The target is a PsbP protein from Verrucomicrobiales, and the sequence shown may be only one domain of it. The binder is an antibody Fv, with a heavy chain (HC) and a light chain (LC), each numbered sequentially from its first residue.

Target: MIAFIPRACYLRYTLALAACSFAFVSCERVTERMEITQTREISSYEAKPKLNAYSQERFGDERLQWETPEGWSRAERSQMRPVNLTFGPNKEGECYLSMLPGGAGGVLANVNRWRKQMGQPEIGEEELATLPKKTLMGIEGVYVTVDGAYTNVGATEAKPDHRMLGIVAALGDAGLFVKMVGPKELVEENTPAFDQFVSSLSLRMPQQ

Starting design: VH: EVKLHQSGAELVNPGASVKISCKAPGYISTESFTEWVKQRPGHGLEWIGEIIEDYKYTNYNEKFKDKATFTADTSSNTAYMQLSSLTSDDSAVYYCAKDDWLYWGQGTTVTVSS VL: DIELTQSPSSMYASLGERVTITCKASQDVSKFLNWFQQKPGKSPKTLIYHADNLKDGVPSRFSGSGSGQDYSLIISSLEFEDMGIYYCLQYDIFSSTFGGGTKLELK

The two are predicted to dock like this:
Amino acid sequence: MIAFIPRACYLRYTLALAACSFAFVSCERVTERMEITQTREISSYEAKPKLNAYSQERFGDERLQWETPEGWSRAERSQMRPVNLTFGPNKEGECYLSMLPGGAGGVLANVNRWRKQMGQPEIGEEELATLPKKTLMGIEGVYVTVDGAYTNVGATEAKPDHRMLGIVAALGDAGLFVKMVGPKELVEENTPAFDQFVSSLSLRMPQQ
Amino acid sequence: EVKLHQSGAELVNPGASVKISCKAPGYISTESFTEWVKQRPGHGLEWIGEIIEDYKYTNYNEKFKDKATFTADTSSNTAYMQLSSLTSDDSAVYYCAKDDWLYWGQGTTVTVSS
Amino acid sequence: DIELTQSPSSMYASLGERVTITCKASQDVSKFLNWFQQKPGKSPKTLIYHADNLKDGVPSRFSGSGSGQDYSLIISSLEFEDMGIYYCLQYDIFSSTFGGGTKLELK
């Protein structure tokens, strides 16, 4: 069953007059002001992530769509990073989506892989069960926040005072990942933008 | 010039196994795909499958799923392909490629004799 | 599986000539298509990645174009060193597929 139909009803476009009126008076109804949507940048491309047969049945032939938050920039896509974004004045923040079919190791293993990148000890299933949840593309995932000294894969030097946060979700055998990493204060400042980006991620059926 | 380094040529008997290595420089991410390719003499290129070292993710071309086995050692940024139950049809040059197919190894010639 | 059809399978061209090699996919591959050059006894060399990006160190006479199912490799002015076999590859869908190759020879 395709859980994301209909995607078009998720994107709501309304006239700004009511929301703008509230905003001009008090600046207290941010959610009402956000009903004005014609100024937002929407990015898309026809990408078919590598998925196993179960996940390909659900996500195959669909277009991946997202909104790039204000102040963030797109970086070059790859097989591993179909959506790849940077933020911060020196592009020291990264945020990307990865989608891997079959055998991606499962939620706990991937949470612990992220913890290792931050120089933190592994956790077990009991501690994993206490972590908060967050929805990614209509699928419930584990929301992970890890502070520490960041060593990206292949690097020889750890970067202190970093935060890694993101969502690890599973759909059958497939893994879905959104990861954000950068200097801790920069990541804290951009956490609302991360939430906006995650909420904007969707798969859209090509027009028949 | 950036290249992946593959293990040397192999001359083996039918029925044996061989294990080919593919080492990437440390600046090439272990989160990228490592691809394996077969080329018989006078033939084109044939995809065998792929591995992502950090995720322990493997994906095999159906034709090769009973022939090839992928493993990796992420600490050395090295991927391995084992070919089993070798026959004369397995005599070929085998290549690895990595990171959206941007980098290639020099090739490993496998010759199966009787 | 996605099929890639390269055309032509072989060709002769003169120095300085503009050469075009095509690759047609049986399905939309969303620009996840690379072009390689292979010389006798050597490993493939990446020329173009993601349909239209020139890899660093490759001469600017090479270019790529296309989208959806239809892709092209272009050599704007053929040089002696450009002889060899050219392959396309798709890597968008669950499996990767090589084209059959195009042998380019001097006339």

In the starting design, the heavy chain does most of the gripping. In CDR-H1, E31 forms a salt bridge with target R113 and F33 packs against target Q79. In CDR-H2, I52 and Y55 lie on target M80, with Y55 also reaching L100, R113 and F177, while Y57 rests on P101 and G102. D100 in CDR-H3 hydrogen-bonds to the backbone of Q79. From the light chain, Y49 hydrogen-bonds to target E76 and Y91 packs on Q79. Every structure and every binding effect described here is computed, not measured at the bench.

## HC W101F

What if W101 in CDR-H3, which makes only slight contact with target Q79, becomes phenylalanine? This candidate is predicted to bind much more weakly, so the baseline remains the starting design. The model no longer places F101 reliably. Phenylalanine is smaller and lacks tryptophan's ring NH, but so light a contact doesn't explain so large a predicted loss.

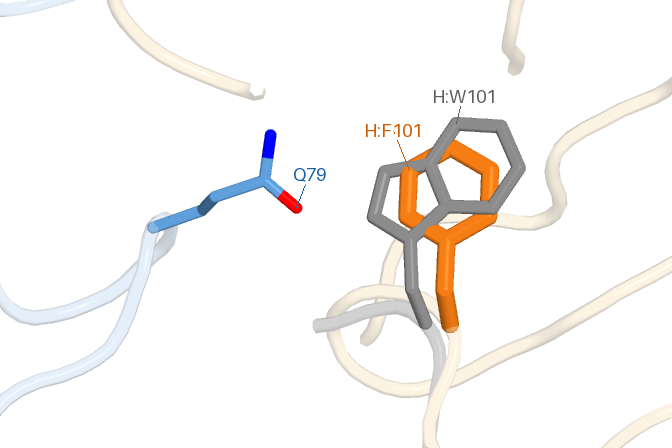
HC W101F beside target Q79, with the old side chain in gray, the new one in orange and the target residue in blue. Each close-up shows one of several predicted models, with close polar atoms joined by dashes; the text counts only contacts that most of the models share.

## HC Y57S

Does CDR-H2 need the large ring of Y57, which packs on target P101 and G102? Here it is replaced by serine. The candidate is predicted to bind more tightly and becomes the baseline. S57 itself only grazes P101 and G102, but the pose shifts: HC F33 and N59 now pack on P101, and HC E50 hydrogen-bonds to Q79. Perhaps the smaller side chain makes room for these neighbors.

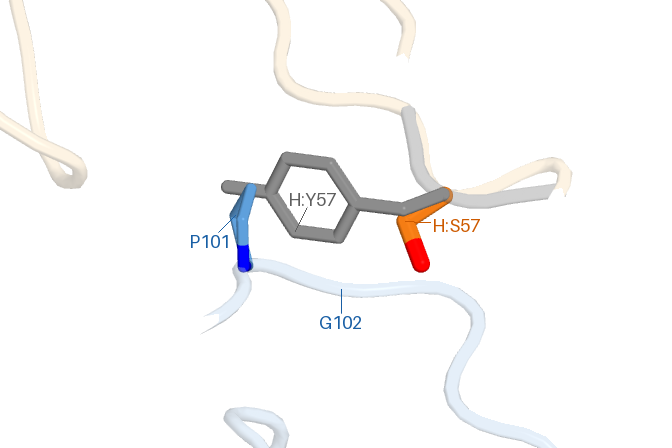
HC Y57S near target P101 and G102.

## HC D54E

D54 in CDR-H2 forms a salt bridge with target R113. Can glutamate, with the same charge on a longer side chain, do the same job? The candidate is predicted to bind more weakly, and the baseline stands. In the shifted pose, E54 packs on V153 and the salt bridge is gone. Losing that charge pairing is a plausible cost.

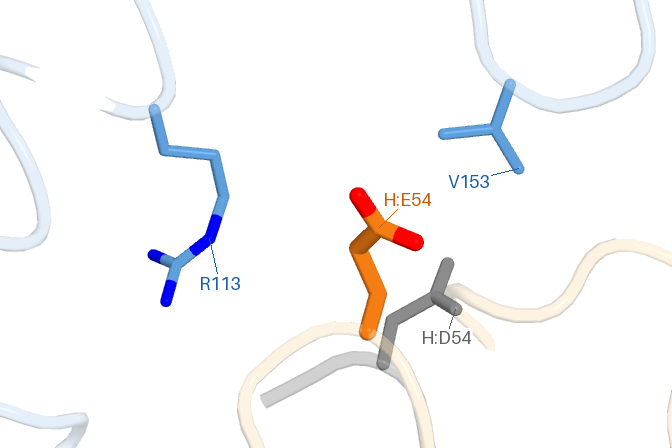
HC D54E with target R113 and V153.

## HC E50T, Y55F and D100H with LC D92A

How does the interface respond to four substitutions at once? On the heavy chain, E50 hydrogen-bonds to target Q79, Y55 packs on M80, L100 and R113, and D100 packs on S78 and Q79 while hydrogen-bonding to the Q79 backbone. On the light chain, CDR-L3 residue D92 pairs with R63 and uses its own backbone to hydrogen-bond to Q79. The candidate is predicted to bind much more weakly, leaving the baseline unchanged. None of the new residues is placed with confidence. Three acidic side chains disappear together, which may hurt beside a target surface carrying R63 and R113, but the blame can't be divided among the four.

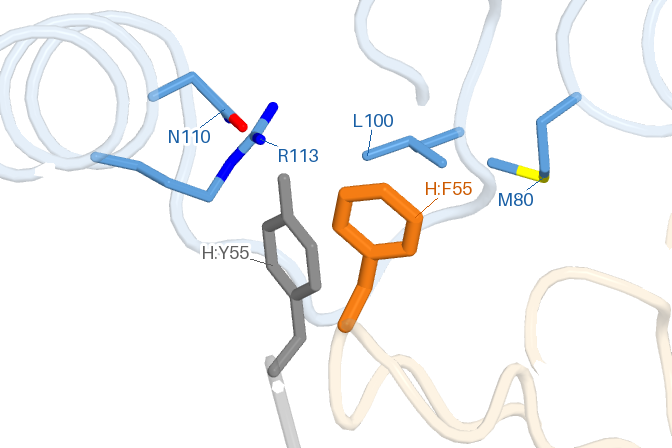
HC Y55F, with target M80, L100, N110 and R113.

## HC D54Y

Could an aromatic ring replace the charge of D54, which pairs with target R113? With tyrosine there, the candidate is predicted to bind much more weakly, and the baseline is kept. Y54 has no dependable position in the model. Tyrosine is bulkier than aspartate and carries no negative charge to offer the arginine, either of which could contribute.

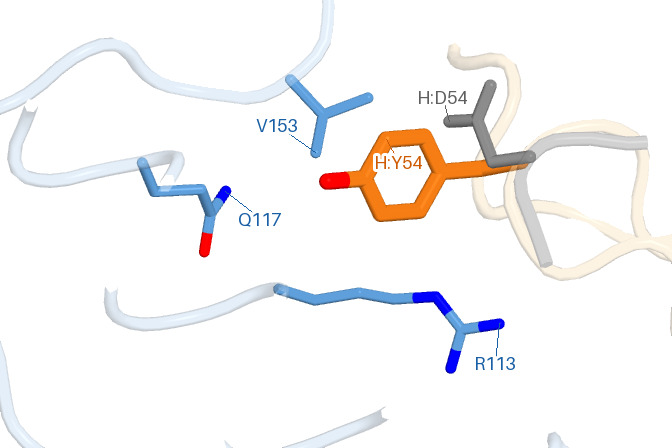
HC D54Y with target R113, Q117 and V153.

## HC D54G

What if the side chain at 54 is removed altogether, and with it the salt bridge to target R113? The glycine candidate is predicted to bind more weakly, so the baseline holds. G54 has only a faint contact with R113, and the pose moves. As with the other single substitutions here, the lost charge pairing is a likely contributor.

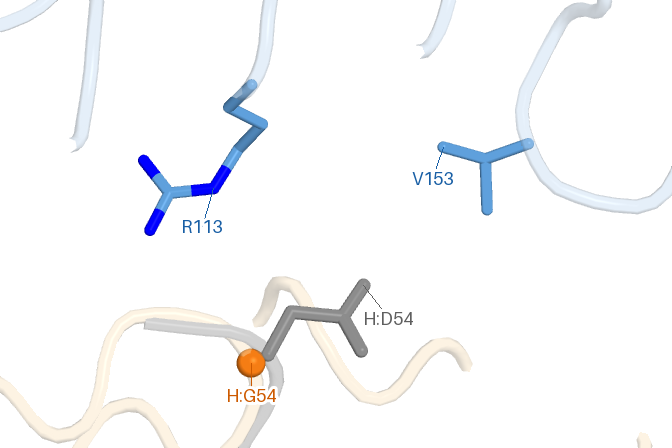
HC D54G with target R113 and V153.

## LC F32W

In CDR-L1, F32 packs on target R77 and S78. Would the larger ring system of tryptophan suit this spot? The candidate is predicted to bind more tightly and is the new baseline. W32 keeps both contacts and adds P82, while LC Y49 now hydrogen-bonds to E76 in the shifted pose. The broader aromatic surface probably helps by covering more of the target.

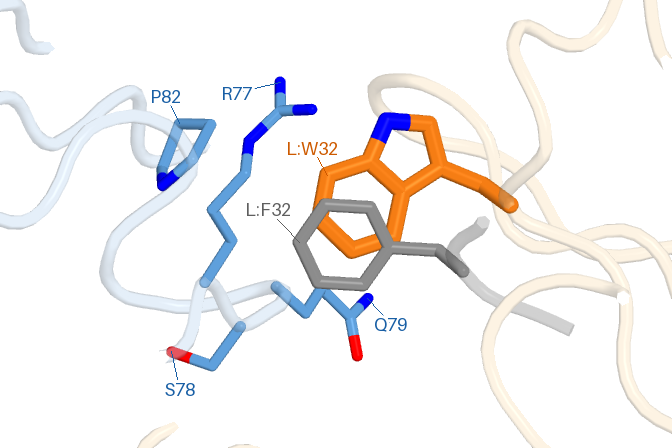
LC F32W with target R77, S78, Q79 and P82.

## HC D100S

D100 packs on target S78 and Q79 and hydrogen-bonds to the Q79 backbone. Is a small polar residue enough here? With serine, the candidate is predicted to bind much more weakly, and the baseline doesn't change. S100 still makes the backbone hydrogen bond but loses the packing. Elsewhere, LC D92 drops its salt bridge with R63, though LC S30 now packs on D61. The hydrogen bond alone seems insufficient.

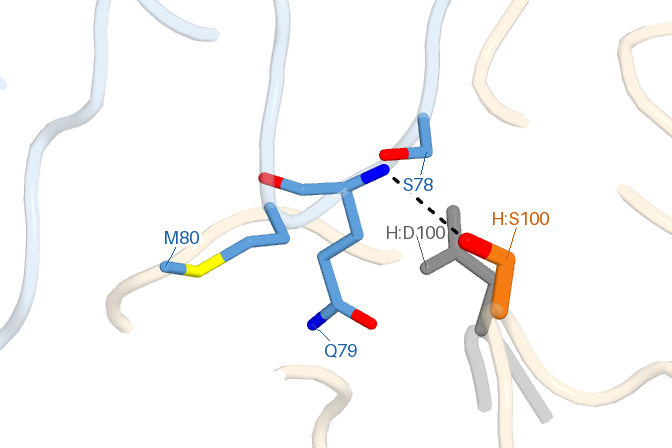
HC D100S with target S78, Q79 and M80.

## LC Y91M

Must the CDR-L3 residue that packs on target Q79 be aromatic? Here Y91 becomes methionine. Predicted binding is essentially unchanged, and the baseline keeps its tyrosine. M91 still packs on Q79, even though the shifted pose loses the HC E31 salt bridge with R113 and the HC E50 hydrogen bond to Q79. Flexible, greasy methionine appears to be a fair stand-in for the ring.

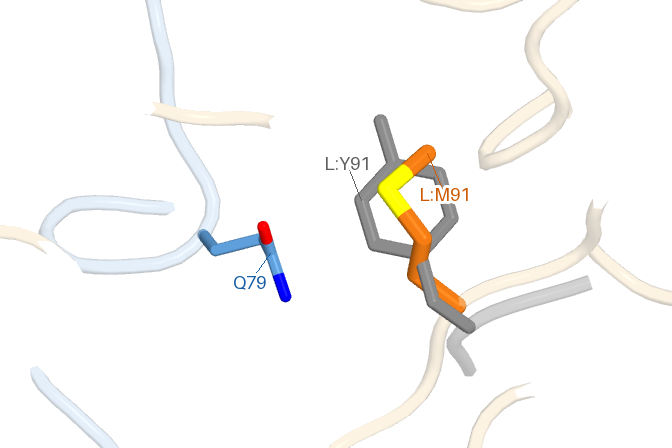
LC Y91M against target Q79.

## LC F94L

F94 in CDR-L3 packs on target M99, L100, P101 and A174. Can leucine, greasy but smaller and without a ring, fill the same place? The candidate is predicted to bind much more weakly, and the baseline stays put. L94 leaves that patch and only brushes Q56. HC E31 picks up new polar contacts with Y96 and K179, but HC N59 loses P101 and LC W32 loses P82. Leucine probably offers too little surface to hold the patch.

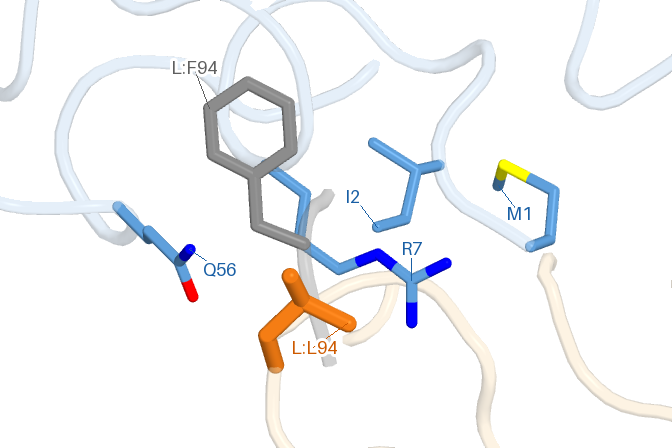
LC F94L with target M1, I2, R7 and Q56.

## HC F33L

Is a ring needed in CDR-H1, where F33 packs on target Q79 and P101? Leucine takes its place. This candidate is predicted to bind much more weakly, and the baseline is retained. L33 touches Q79 and M80 but not P101. HC N59 also leaves P101, HC I52 loses L100, and HC E50 loses its hydrogen bond to Q79. The smaller, ringless side chain may simply not span this site.

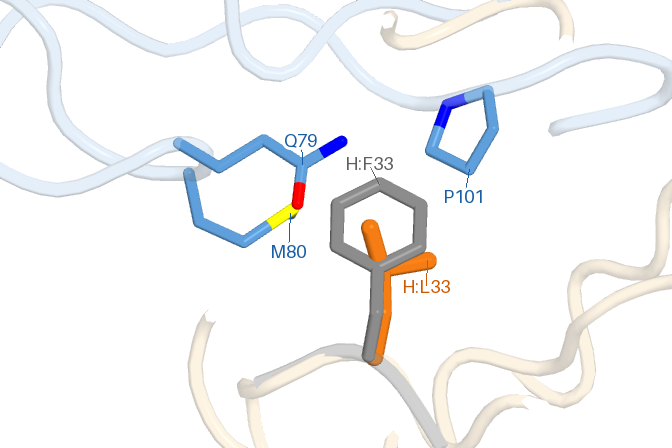
HC F33L with target Q79, M80 and P101.

## LC W32T

What happens if W32, now packed on target R77, S78 and P82, gives way to small, polar threonine? The candidate is predicted to bind more weakly, and the baseline keeps tryptophan. T32 makes only marginal contact with R77, and LC D92 loses its salt bridge with R63. The loss of broad aromatic surface is a likely reason.

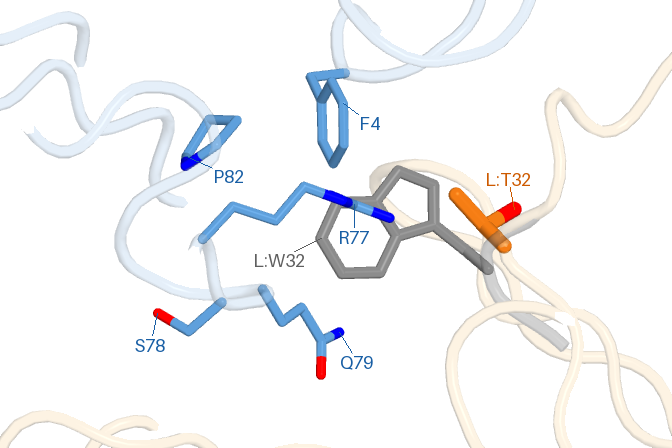
LC W32T with target F4, R77, S78, Q79 and P82.

## HC S57R and T58P with LC Y91I and F94R

Can these loops take four more substitutions together? S57 hydrogen-bonds to the backbone of target P101, and T58 lightly touches P101 and G102. Y91 packs on Q79, and F94 covers M99, L100, P101 and A174. The candidate is predicted to bind much more weakly, and the baseline is untouched. R57 hydrogen-bonds to the G102 backbone and I91 still packs on Q79, but P58 and R94 hold no steady contact. HC E31 and Y55 also lose their polar links to R113. A charged arginine is a poor match for F94's greasy patch, though the individual effects can't be separated.

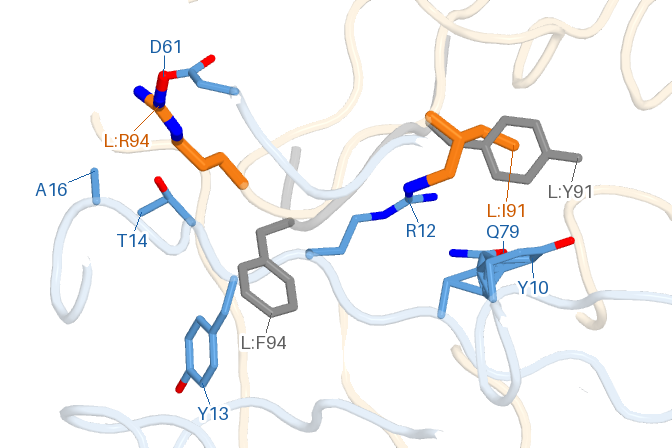
LC F94R and Y91I with target residues including Y10, R12, D61 and Q79.

## HC Y55W

Y55 packs on target M80, L100 and R113 and also hydrogen-bonds to R113. Does a larger aromatic residue do better? The tryptophan candidate is predicted to bind more weakly, so the baseline persists. W55 packs on L100, A104, R113 and F177, but M80 and the hydrogen bond are lost. Tyrosine's pairing of ring and hydroxyl seems better suited than extra bulk.

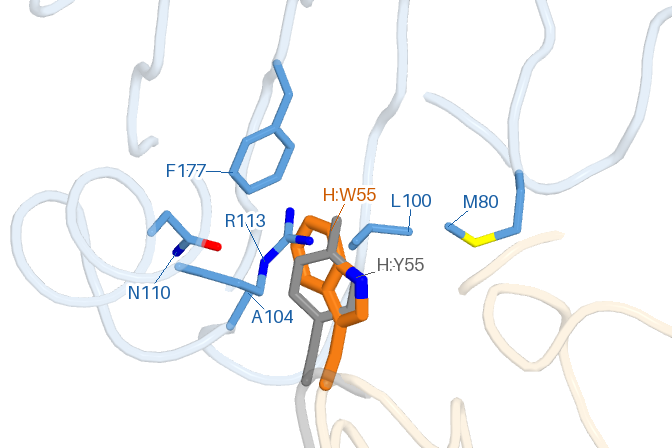
HC Y55W with target M80, L100, A104, N110, R113 and F177.

## HC T30S, F33L and D100P with LC Y49D

What if three heavy-chain positions change along with one in the light-chain framework? T30 barely meets target V153, F33 packs on Q79 and P101, D100 holds S78 and Q79, and LC Y49 hydrogen-bonds to E76. The candidate is predicted to bind much more weakly, and the baseline carries on. No new residue has a trustworthy placement. D49 would put a negative charge near acidic E76, a probable clash of charges, but its share of the loss is unknown.

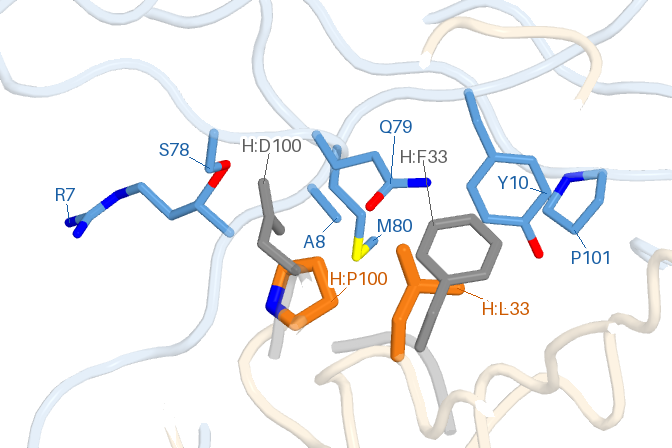
HC F33L and D100P with target R7, A8, Y10, S78, Q79, M80 and P101.

## HC D100E

If D100, which holds target S78 and Q79, keeps its charge but grows longer, does the contact survive? With glutamate, the candidate is predicted to bind much more weakly, and the baseline remains in place. E100 touches S78 and Q79 only lightly and loses the hydrogen bond to the Q79 backbone. HC E31 and E50 lose their polar contacts too. Size appears to matter here as well as charge.

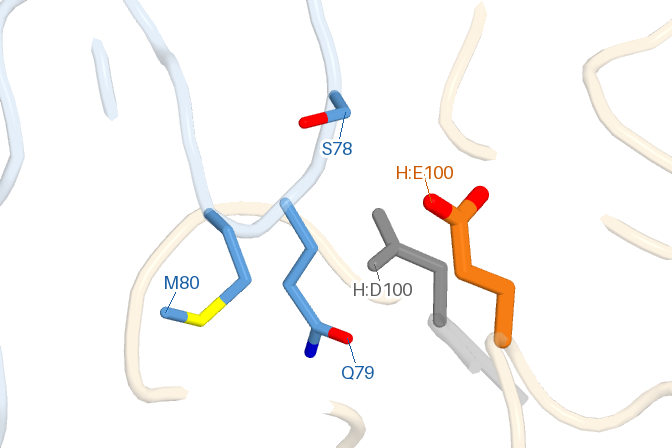
HC D100E with target S78, Q79 and M80.

## HC D54E with LC D28N, Y91M and S96R

Do two substitutions seen before behave differently in new company? In the current baseline, D54 packs on target V153, D28 in CDR-L1 packs on R63, Y91 packs on Q79, and S96 in CDR-L3 has no steady contact. The candidate is predicted to bind more tightly and becomes the baseline. E54 lightly touches R113, Q117 and V153, N28 brushes E62 and R63, M91 keeps Q79, and R96 just reaches it. HC W101 gains a hydrogen bond to Q79, while HC E50 loses its own. These modest contacts don't show which substitution helps.

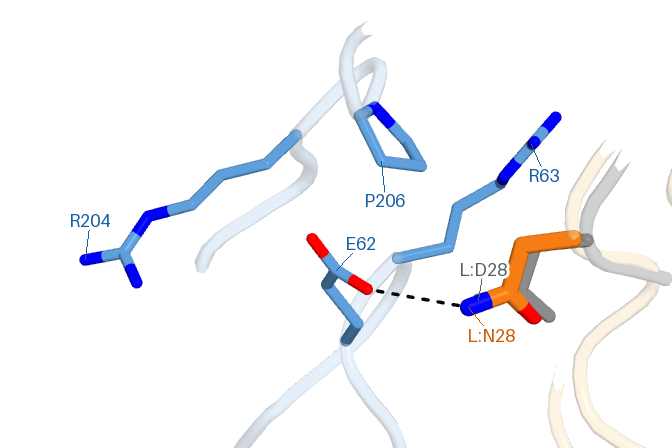
LC D28N with target E62, R63, R204 and P206.

The last candidate is therefore the best design overall, and it is predicted to bind much more tightly than the starting design. It carries HC D54E and Y57S with LC D28N, F32W, Y91M and S96R.

Final design: VH: EVKLHQSGAELVNPGASVKISCKAPGYISTESFTEWVKQRPGHGLEWIGEIIEEYKSTNYNEKFKDKATFTADTSSNTAYMQLSSLTSDDSAVYYCAKDDWLYWGQGTTVTVSS VL: DIELTQSPSSMYASLGERVTITCKASQNVSKWLNWFQQKPGKSPKTLIYHADNLKDGVPSRFSGSGSGQDYSLIISSLEFEDMGIYYCLQMDIFSRTFGGGTKLELK

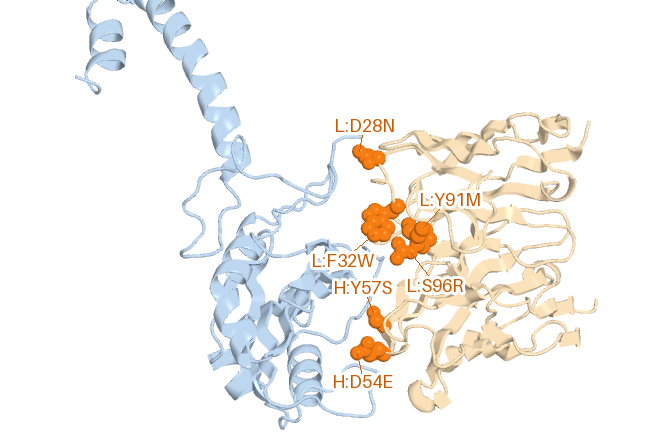
The whole final complex, with the target in pale blue, the binder in pale orange and the side chains that differ from the start as orange spheres.

## What this target wants from a binder

The predictions favor aromatic side chains over the target's greasy and proline-rich surface. LC F94 covers M99, L100, P101 and A174, and HC F33 covers Q79 and P101; leucine is a poor substitute at either. LC position 32 favors tryptophan over phenylalanine, and threonine is weaker than tryptophan. HC Y55 works best as tyrosine, which combines packing with a hydrogen bond to R113.

HC D100 is the most exacting position. Serine and glutamate each fail to replace it in the predictions, and the combinations with histidine or proline there also fare badly. HC W101 is also best kept, although its contacts don't fully explain why.

Other positions leave more room. At HC 57, small serine is favored over tyrosine. LC 91 accepts methionine about as well as tyrosine. At HC 54 an acid looks safest: aspartate beats glutamate when changed alone, yet glutamate appears in the best design, so the preference depends on context. LC D92 pairs with R63 and LC Y49 with E76 in the final model. Both seem worth keeping, though neither was tested alone.

What the predictions advise against is trimming the key rings, placing arginine on the greasy patch at LC 94, or altering HC D100.